Mutational analysis of a minibinder against a bacterial phage tail assembly protein

The starting design was a helical minibinder of 91 residues, modelled with its third and fourth helices lying against a phage tail assembly protein.

Target sequence: MITEKGELVAGIEHEGKVHRAFTIRPQTVGDSVEVMEGPHADRAKKNDSFFGVALLARQIVSIGDIPRELITPDLVMDLTEIDYRELEKAREALARRLMSFRDETETP

Starting design: MKTKEEREREYLEELRKLRVALSELTGGDPEIAEYFFESIVKNFPGRPSALRLIREQAREFAKHGASVELVKMSWKSLFGQLRAALKSAEQ

Co-folded model of the target and the binder:
């Protein structure tokens, strides 16, 4: 599965350090199913923007050394808008790479 | 490099495959299948790789028995990402 790397501008403080480096992966069907069947389902059903935030939280592979279990929808909701935009840019780059590969027919 | 004619043939073939996948996803409900089909075509005219990616996801959703509501919400996010990527690729 392809990934995209980037850096948050403000970053997240955790255990006395500011973490900025991130890795993100493409959304999967399983991510969507988990959001709608997991602990945040009621909120996601009522709010399309929150559904998108919860998907993004699942797509984040890592932010620095922050334990993965702490990368929750609420952590993503608490990002500065400039940091959230960095994640969105990386997601767009992933989508472009996926479509560029599929748009350019590979020789069989 | 593909010719314009080759790209059009690919797009038409992906449209055909997409209809099959949407019928499977929606349990043969023609109104819901057509709703999805029209939405996809409106967002990605002439884009066979986008259609292919969406068709692959439709097949995975069908395997999981996903509800129409779940598919709609997931694709709202995905279509936004794909549309944004297409804008950036116009350079």
């Amino acid at each position: 599965m392809i990934t995209e790397k980037g850096e948050l501008v403000a970053g997240i403080e955790h255990e006395g350090k500011v973490h900025r480096a991130f890795t993100i992966r493409p959304q999967t069907v399983g991510d969507s199913v988990e959001v709608m069947e997991g602990p945040h389902a009621d909120r996601a059903k009522k709010n399309d923007s929150f559904f998108g935030v919860a998907l993004l939280a699942r797509q984040i592979v890592s932010i620095g050394d922050i334990p993965r279990e702490l990368i929750t929808p609420d952590l993503v909701m608490d990002l500065t808008e400039i940091d959230y935009r960095e994640l969105e840019k990386a997601r767009e780059a992933l989508a472009r790479r996926l479509m560029s590969f599929r748009d350019e027919t590979e020789t069989p | 490099m593909k010719t314009k004619e080759e790209r059009e043939r690919e797009y038409l073939e992906e449209l055909r495959k997409l209809r099959v996948a949407l019928s499977e996803l929606t349990g043969g409900d023609p109104e819901i299948a057509e709703y999805f089909f029209e939405s996809i075509v409106k967002n990605f005219p002439g884009r066979p790789s986008a259609l292919r990616l969406i068709r692959e996801q439709a097949r995975e959703f069908a395997k999981h028995g996903a509800s129409v509501e779940l598919v709609k919400m997931s694709w709202k996010s995905l279509f936004g990402q794909l549309r944004a990527a297409l804008k950036s690729a116009e350079q």

On helix 3, binder Q57, E60, F61 and H64 gathered around target V29, while L53 and E56 met target R102. Helix 4 ran from target V33 and M36, past Q27, to M99. All structures and binding outcomes described here were computed, and none was measured. Each variant was built on the best design so far, called the reference, and compared with it.

1. K17L/S23V replaced two polar residues on binder helix 1, neither in steady contact with the target. Predicted affinity was essentially unchanged, and the starting design remained the reference. The hydrophobic replacements made no lasting contact either, which probably explains their lack of effect.

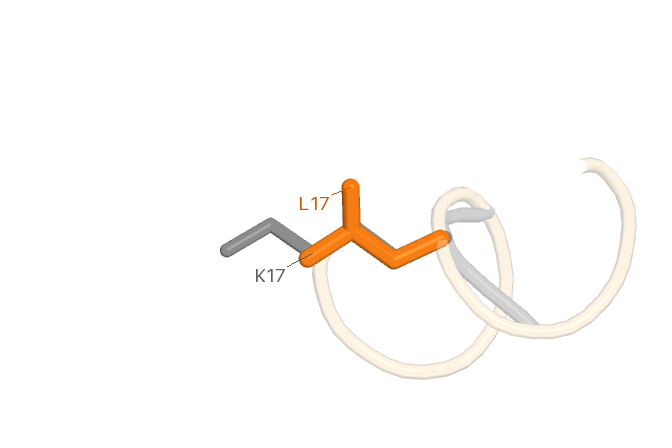
K17L, with no target residue near enough to draw; close-ups show the old side chain in gray, the new one in orange and target residues in blue. In every panel, a dashed line is a polar contact in that particular model; the description keeps to bonds found in a majority of the models.

2. S77T/Q81R altered helix 4, where S77 grazed target Q27, L55 and R91, and Q81 hydrogen-bonded to Q27 and packed against R91. Predicted affinity fell, and the pair was discarded. T77 remained a marginal contact. R81 kept the hydrogen bond but placed a positive charge beside target R91, so repulsion may have contributed.

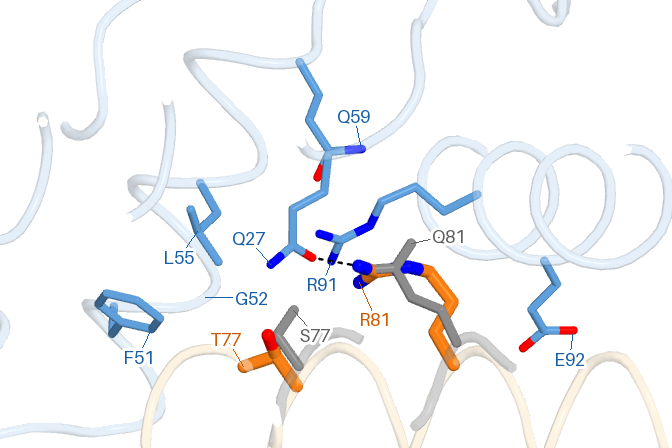
S77T/Q81R near target Q27, F51, L55 and R91.

3. L53V/Q81R combined the same arginine with a shorter side chain on helix 3, where L53 had rested on target L98 and R102. The variant was rejected because predicted affinity dropped. V53 touched target L98 and M99 instead, binder E56 lost its salt bridge to R102, and R81 again lay near target R91. Either mutation could have been responsible.

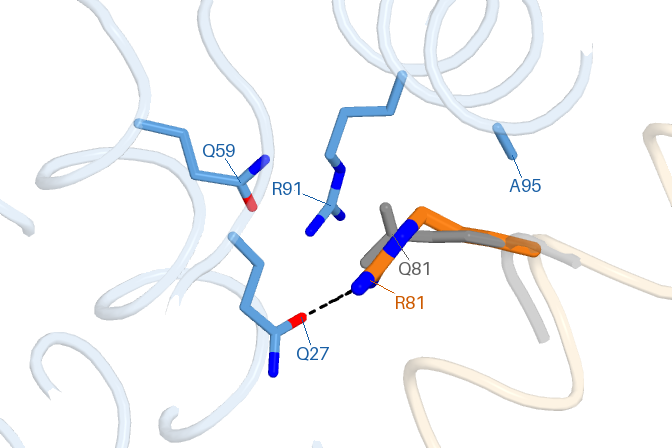
Q81R beside target Q27, Q59, R91 and A95.

4. F61N/S74H changed F61, which packed on target V29 and S32, and S74, which hydrogen-bonded to target Q27 and S32. Predicted affinity fell steeply, and neither mutation was kept. No reliable bound arrangement emerged. Losing the aromatic ring or crowding the serine's small polar site might each account for this.

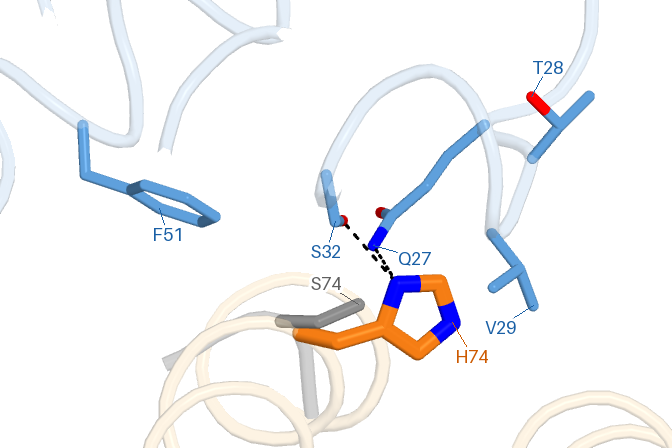
S74H among target Q27, T28, V29, S32 and F51.

5. K2R exchanged one basic residue for another in the binder's N-terminal loop, where the lysine touched target E104. Predicted affinity held level, so the reference stood. The arginine packed on target D103 and hydrogen-bonded to its backbone, apparently trading one peripheral contact for another of similar value.

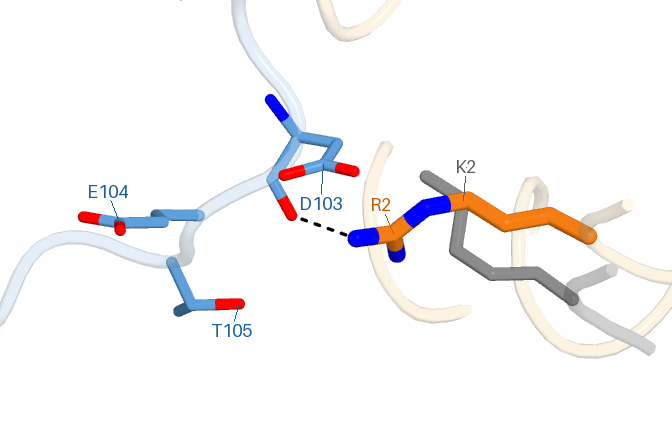
K2R with target D103, E104 and T105.

6. F61H/L82Y replaced the phenylalanine over target V29 and S32 and the leucine against target M99. There was little change in predicted affinity, and the variant was not adopted. H61 still covered V29, Y82 lay against target A95, and binder R7 gained a salt bridge to target E106. Histidine's flat ring may have stood in for phenylalanine, although the other changes could have masked a cost.

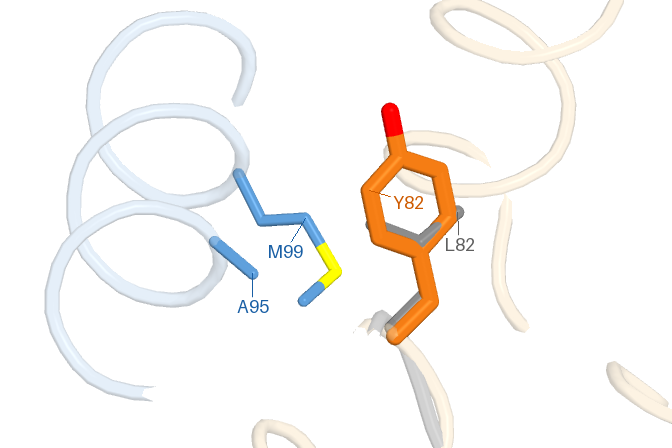
L82Y beside target A95 and M99.

7. S49E/Q81W enlarged S49, which touched target M99 and D103 from helix 3, and Q81, the partner of target Q27 and R91. Predicted affinity stayed about the same, as did the reference. E49 retained only the M99 contact. W81 spread across target Q27, R91 and A95, and this packing perhaps offset the lost hydrogen bond.

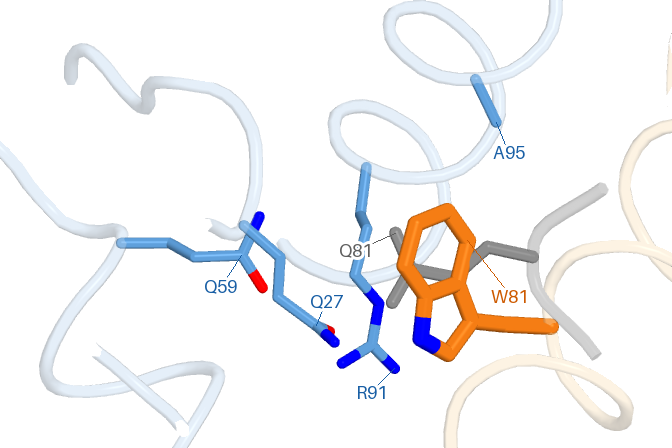
Q81W with target Q27, Q59, R91 and A95.

8. F61I put a branched aliphatic side chain in place of the ring on target V29 and S32. This single mutation caused a large fall in predicted affinity and was dropped. The complex could no longer be modelled with confidence. Since histidine had been tolerated, the site seemed to need a flat ring more than hydrophobicity alone.

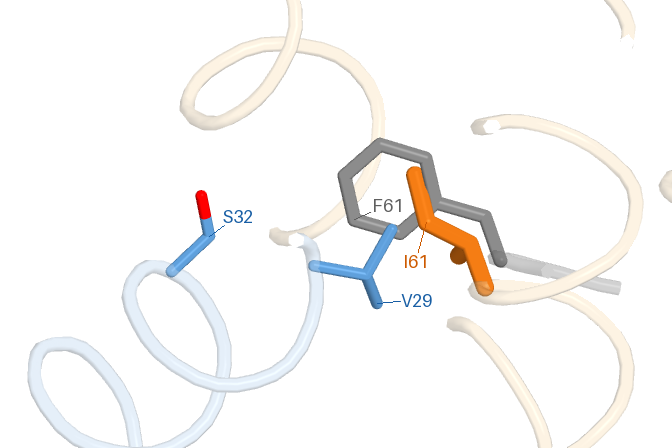
F61I next to target V29 and S32.

9. A84G removed the methyl group that packed against target E92 from helix 4. Predicted affinity rose, and this variant became the reference. The glycine only brushed E92. The contacts did not explain the gain, particularly as glycine usually destabilizes a helix.

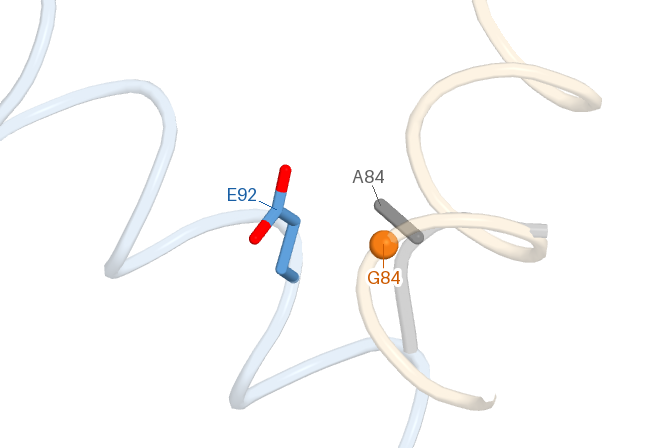
A84G opposite target E92.

10. E69A/Q81F removed a glutamate that lightly touched target M36 and K45, together with the glutamine bonded to target Q27. A sharp decline in predicted affinity followed, with no dependable model of the complex, and the pair was set aside. Phenylalanine cannot supply the hydrogen bond, but W81 had been tolerated without it, so the cause remained uncertain.

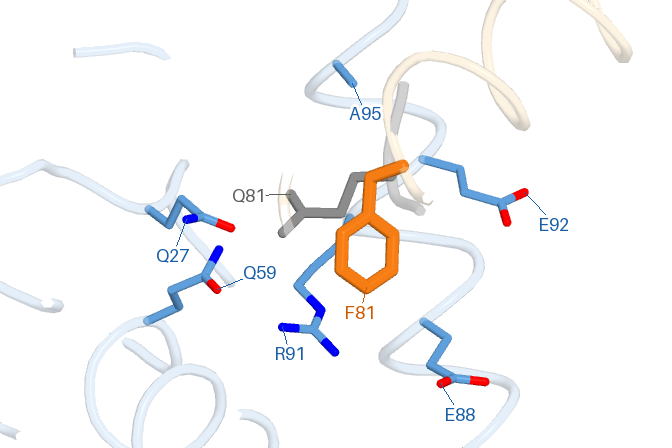
Q81F among target Q27, Q59, R91, E92 and A95.

11. E56N neutralized the helix 3 residue that formed a salt bridge with target R102. Predicted affinity barely moved, and the reference was retained. N56 made no steady target contact, suggesting that the bridge contributed little, as is common for ion pairs exposed to water.

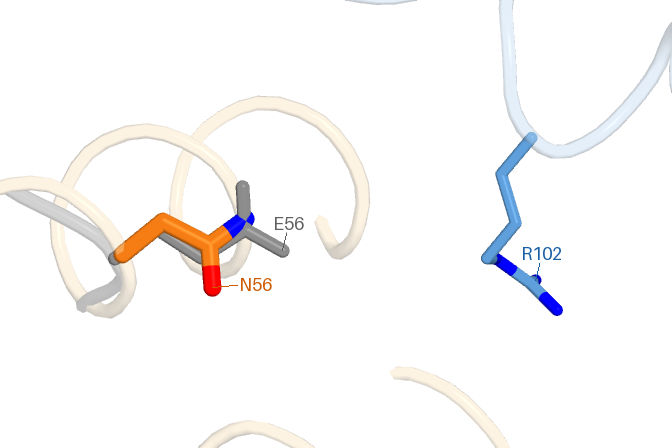
E56N near target R102.

12. F61L/A85W replaced the ring on target V29 and S32 and enlarged the alanine facing target A95 and R96. Predicted affinity fell heavily, and the variant was abandoned. Its placement on the target was too uncertain to interpret. The result agreed with a preference for a ring at 61, though tryptophan may also have been too bulky at 85.

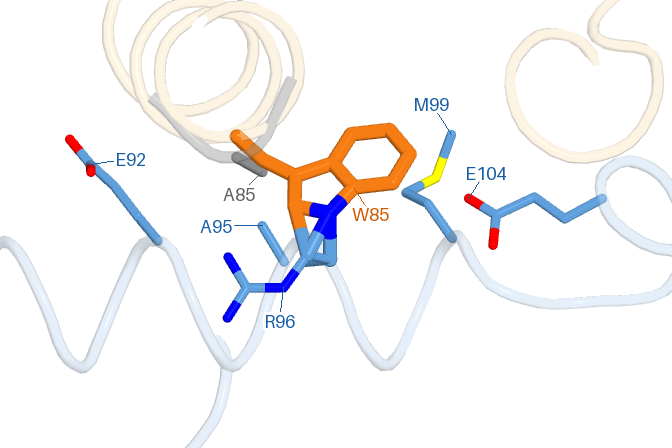
A85W with target E92, A95, R96, M99 and E104.

13. S49V/Q57W altered helix 3, where S49 now hydrogen-bonded to target D103 and touched M99, and Q57 packed on target V29. The pair lowered predicted affinity greatly and was not kept. V49 touched both of the serine's partners but lacked the hydrogen bond, W57 extended over target Q27, T28 and V29, and binder L53 lost contact with target L98. The added bulk may have disturbed the seating of the helix.

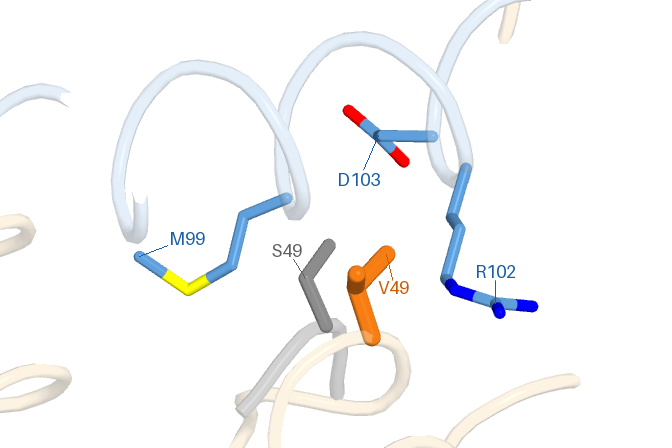
S49V beside target M99, R102 and D103.

14. P48T/A89E changed a helix 3 proline with no steady target contact and a helix 4 alanine that just reached target R96. Predicted affinity rose, and both mutations joined A84G in the reference. T48 stayed clear of the target, E89 packed against R96, and binder R52 gained a salt bridge to target E106. An acid plausibly suited the basic R96, although an indirect effect of replacing the proline could not be excluded.

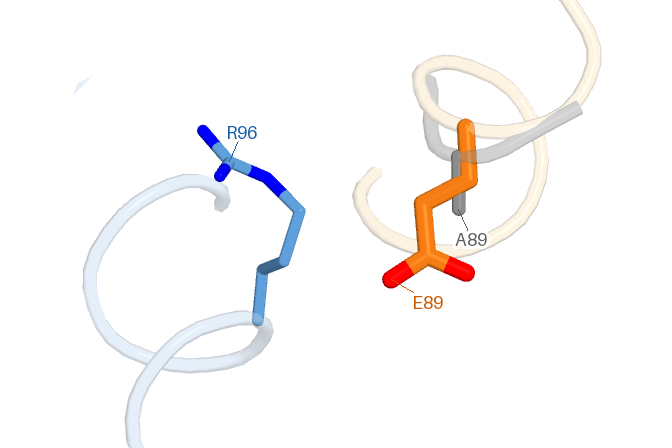
A89E against target R96.

15. L53D/Q81D introduced acids in place of the leucine on target L98 and R102 and the glutamine on target Q27 and R91. The variant suffered a large fall in predicted affinity, yielded no credible complex and was discarded. Despite the nearby arginines, aspartate was perhaps too short to replace the lost contacts, or too polar to sit against L98.

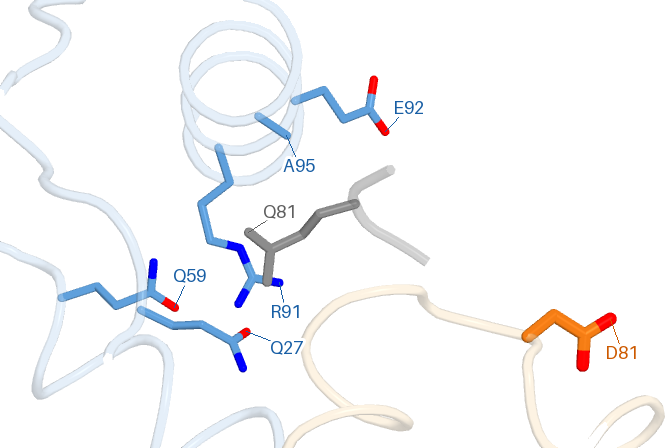
Q81D drawn on the reference pose, with target Q27, Q59, R91, E92 and A95.

16. S49G/L82M changed two residues that packed on target M99, from helices 3 and 4 respectively. Predicted affinity rose, making this variant the reference. The backbone of G49 hydrogen-bonded to target D103, while M82 and, newly, binder A50 packed on M99. Binder K17 took up a salt bridge to target E106 as R52 lost its own. Glycine may have allowed a closer approach, and flexible methionine a better fit, but their effects were not separated.

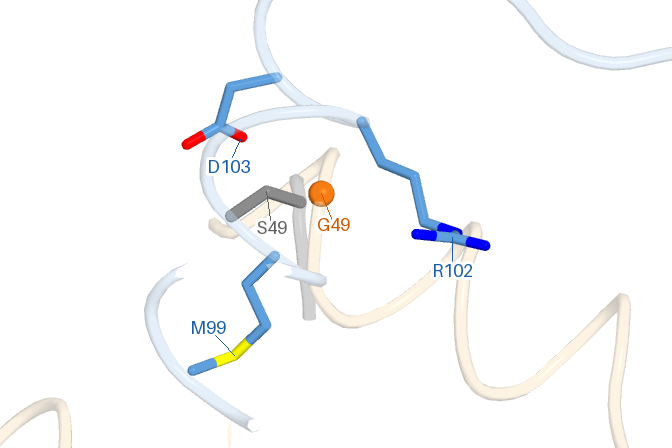
S49G with target M99, R102 and D103.

17. L53V, this time alone, shortened the leucine lying on target L98 and R102. Predicted affinity fell, so leucine was retained. V53 touched both residues and also M99, but binder R55 lost its hydrogen bonds to the backbone of target T107 and P108, and E56 no longer packed on R102. The shorter, β-branched valine probably fitted less well, and it may account for some or all of the loss in variant 3.

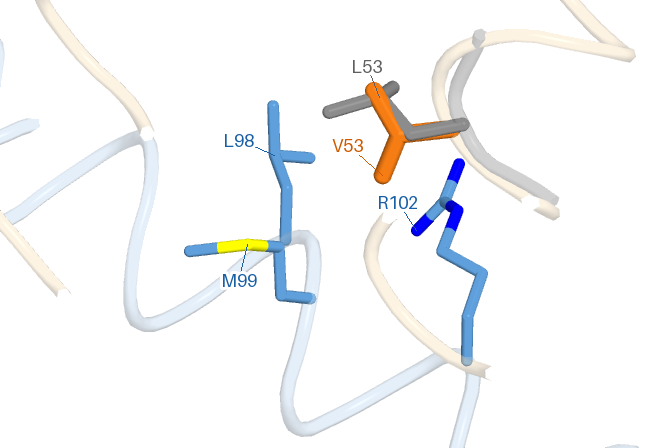
L53V among target L98, M99 and R102.

The best design was variant 16, carrying P48T/S49G/L82M/A84G/A89E. Its interface was modelled with confidence, and its predicted affinity was far above that of the start.

Final design: MKTKEEREREYLEELRKLRVALSELTGGDPEIAEYFFESIVKNFPGRTGALRLIREQAREFAKHGASVELVKMSWKSLFGQMRGALKSEEQ

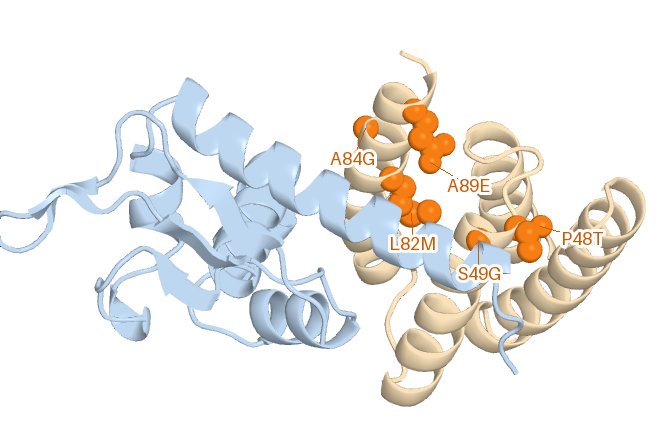
The final complex, with the target in pale blue, the binder in pale orange and side chains that differ from the start as orange spheres.

Taken together, the predictions favored a flat ring at binder position 61, against target V29 and S32, and leucine at 53, against target L98 and R102. These had the clearest support, since F61I and L53V each lowered predicted affinity alone. In the final model, binder S74, S77 and Q81 offered neutral hydrogen-bonding groups to target Q27, while A50, M82 and L86 gave target M99 hydrophobic packing. Glycine was favored at 84. On the evidence of paired mutations only, so were glycine at 49, near target D103, and glutamate at 89, which formed a salt bridge with target R96. The bridge from binder E56 appeared dispensable.

The predictions argued against aliphatic residues at 61 and shorter ones at 53. Less firmly, because each was tested with a second mutation, they discouraged arginine, aspartate or phenylalanine at 81, valine at 49, and added bulk at 57, 74 or 85.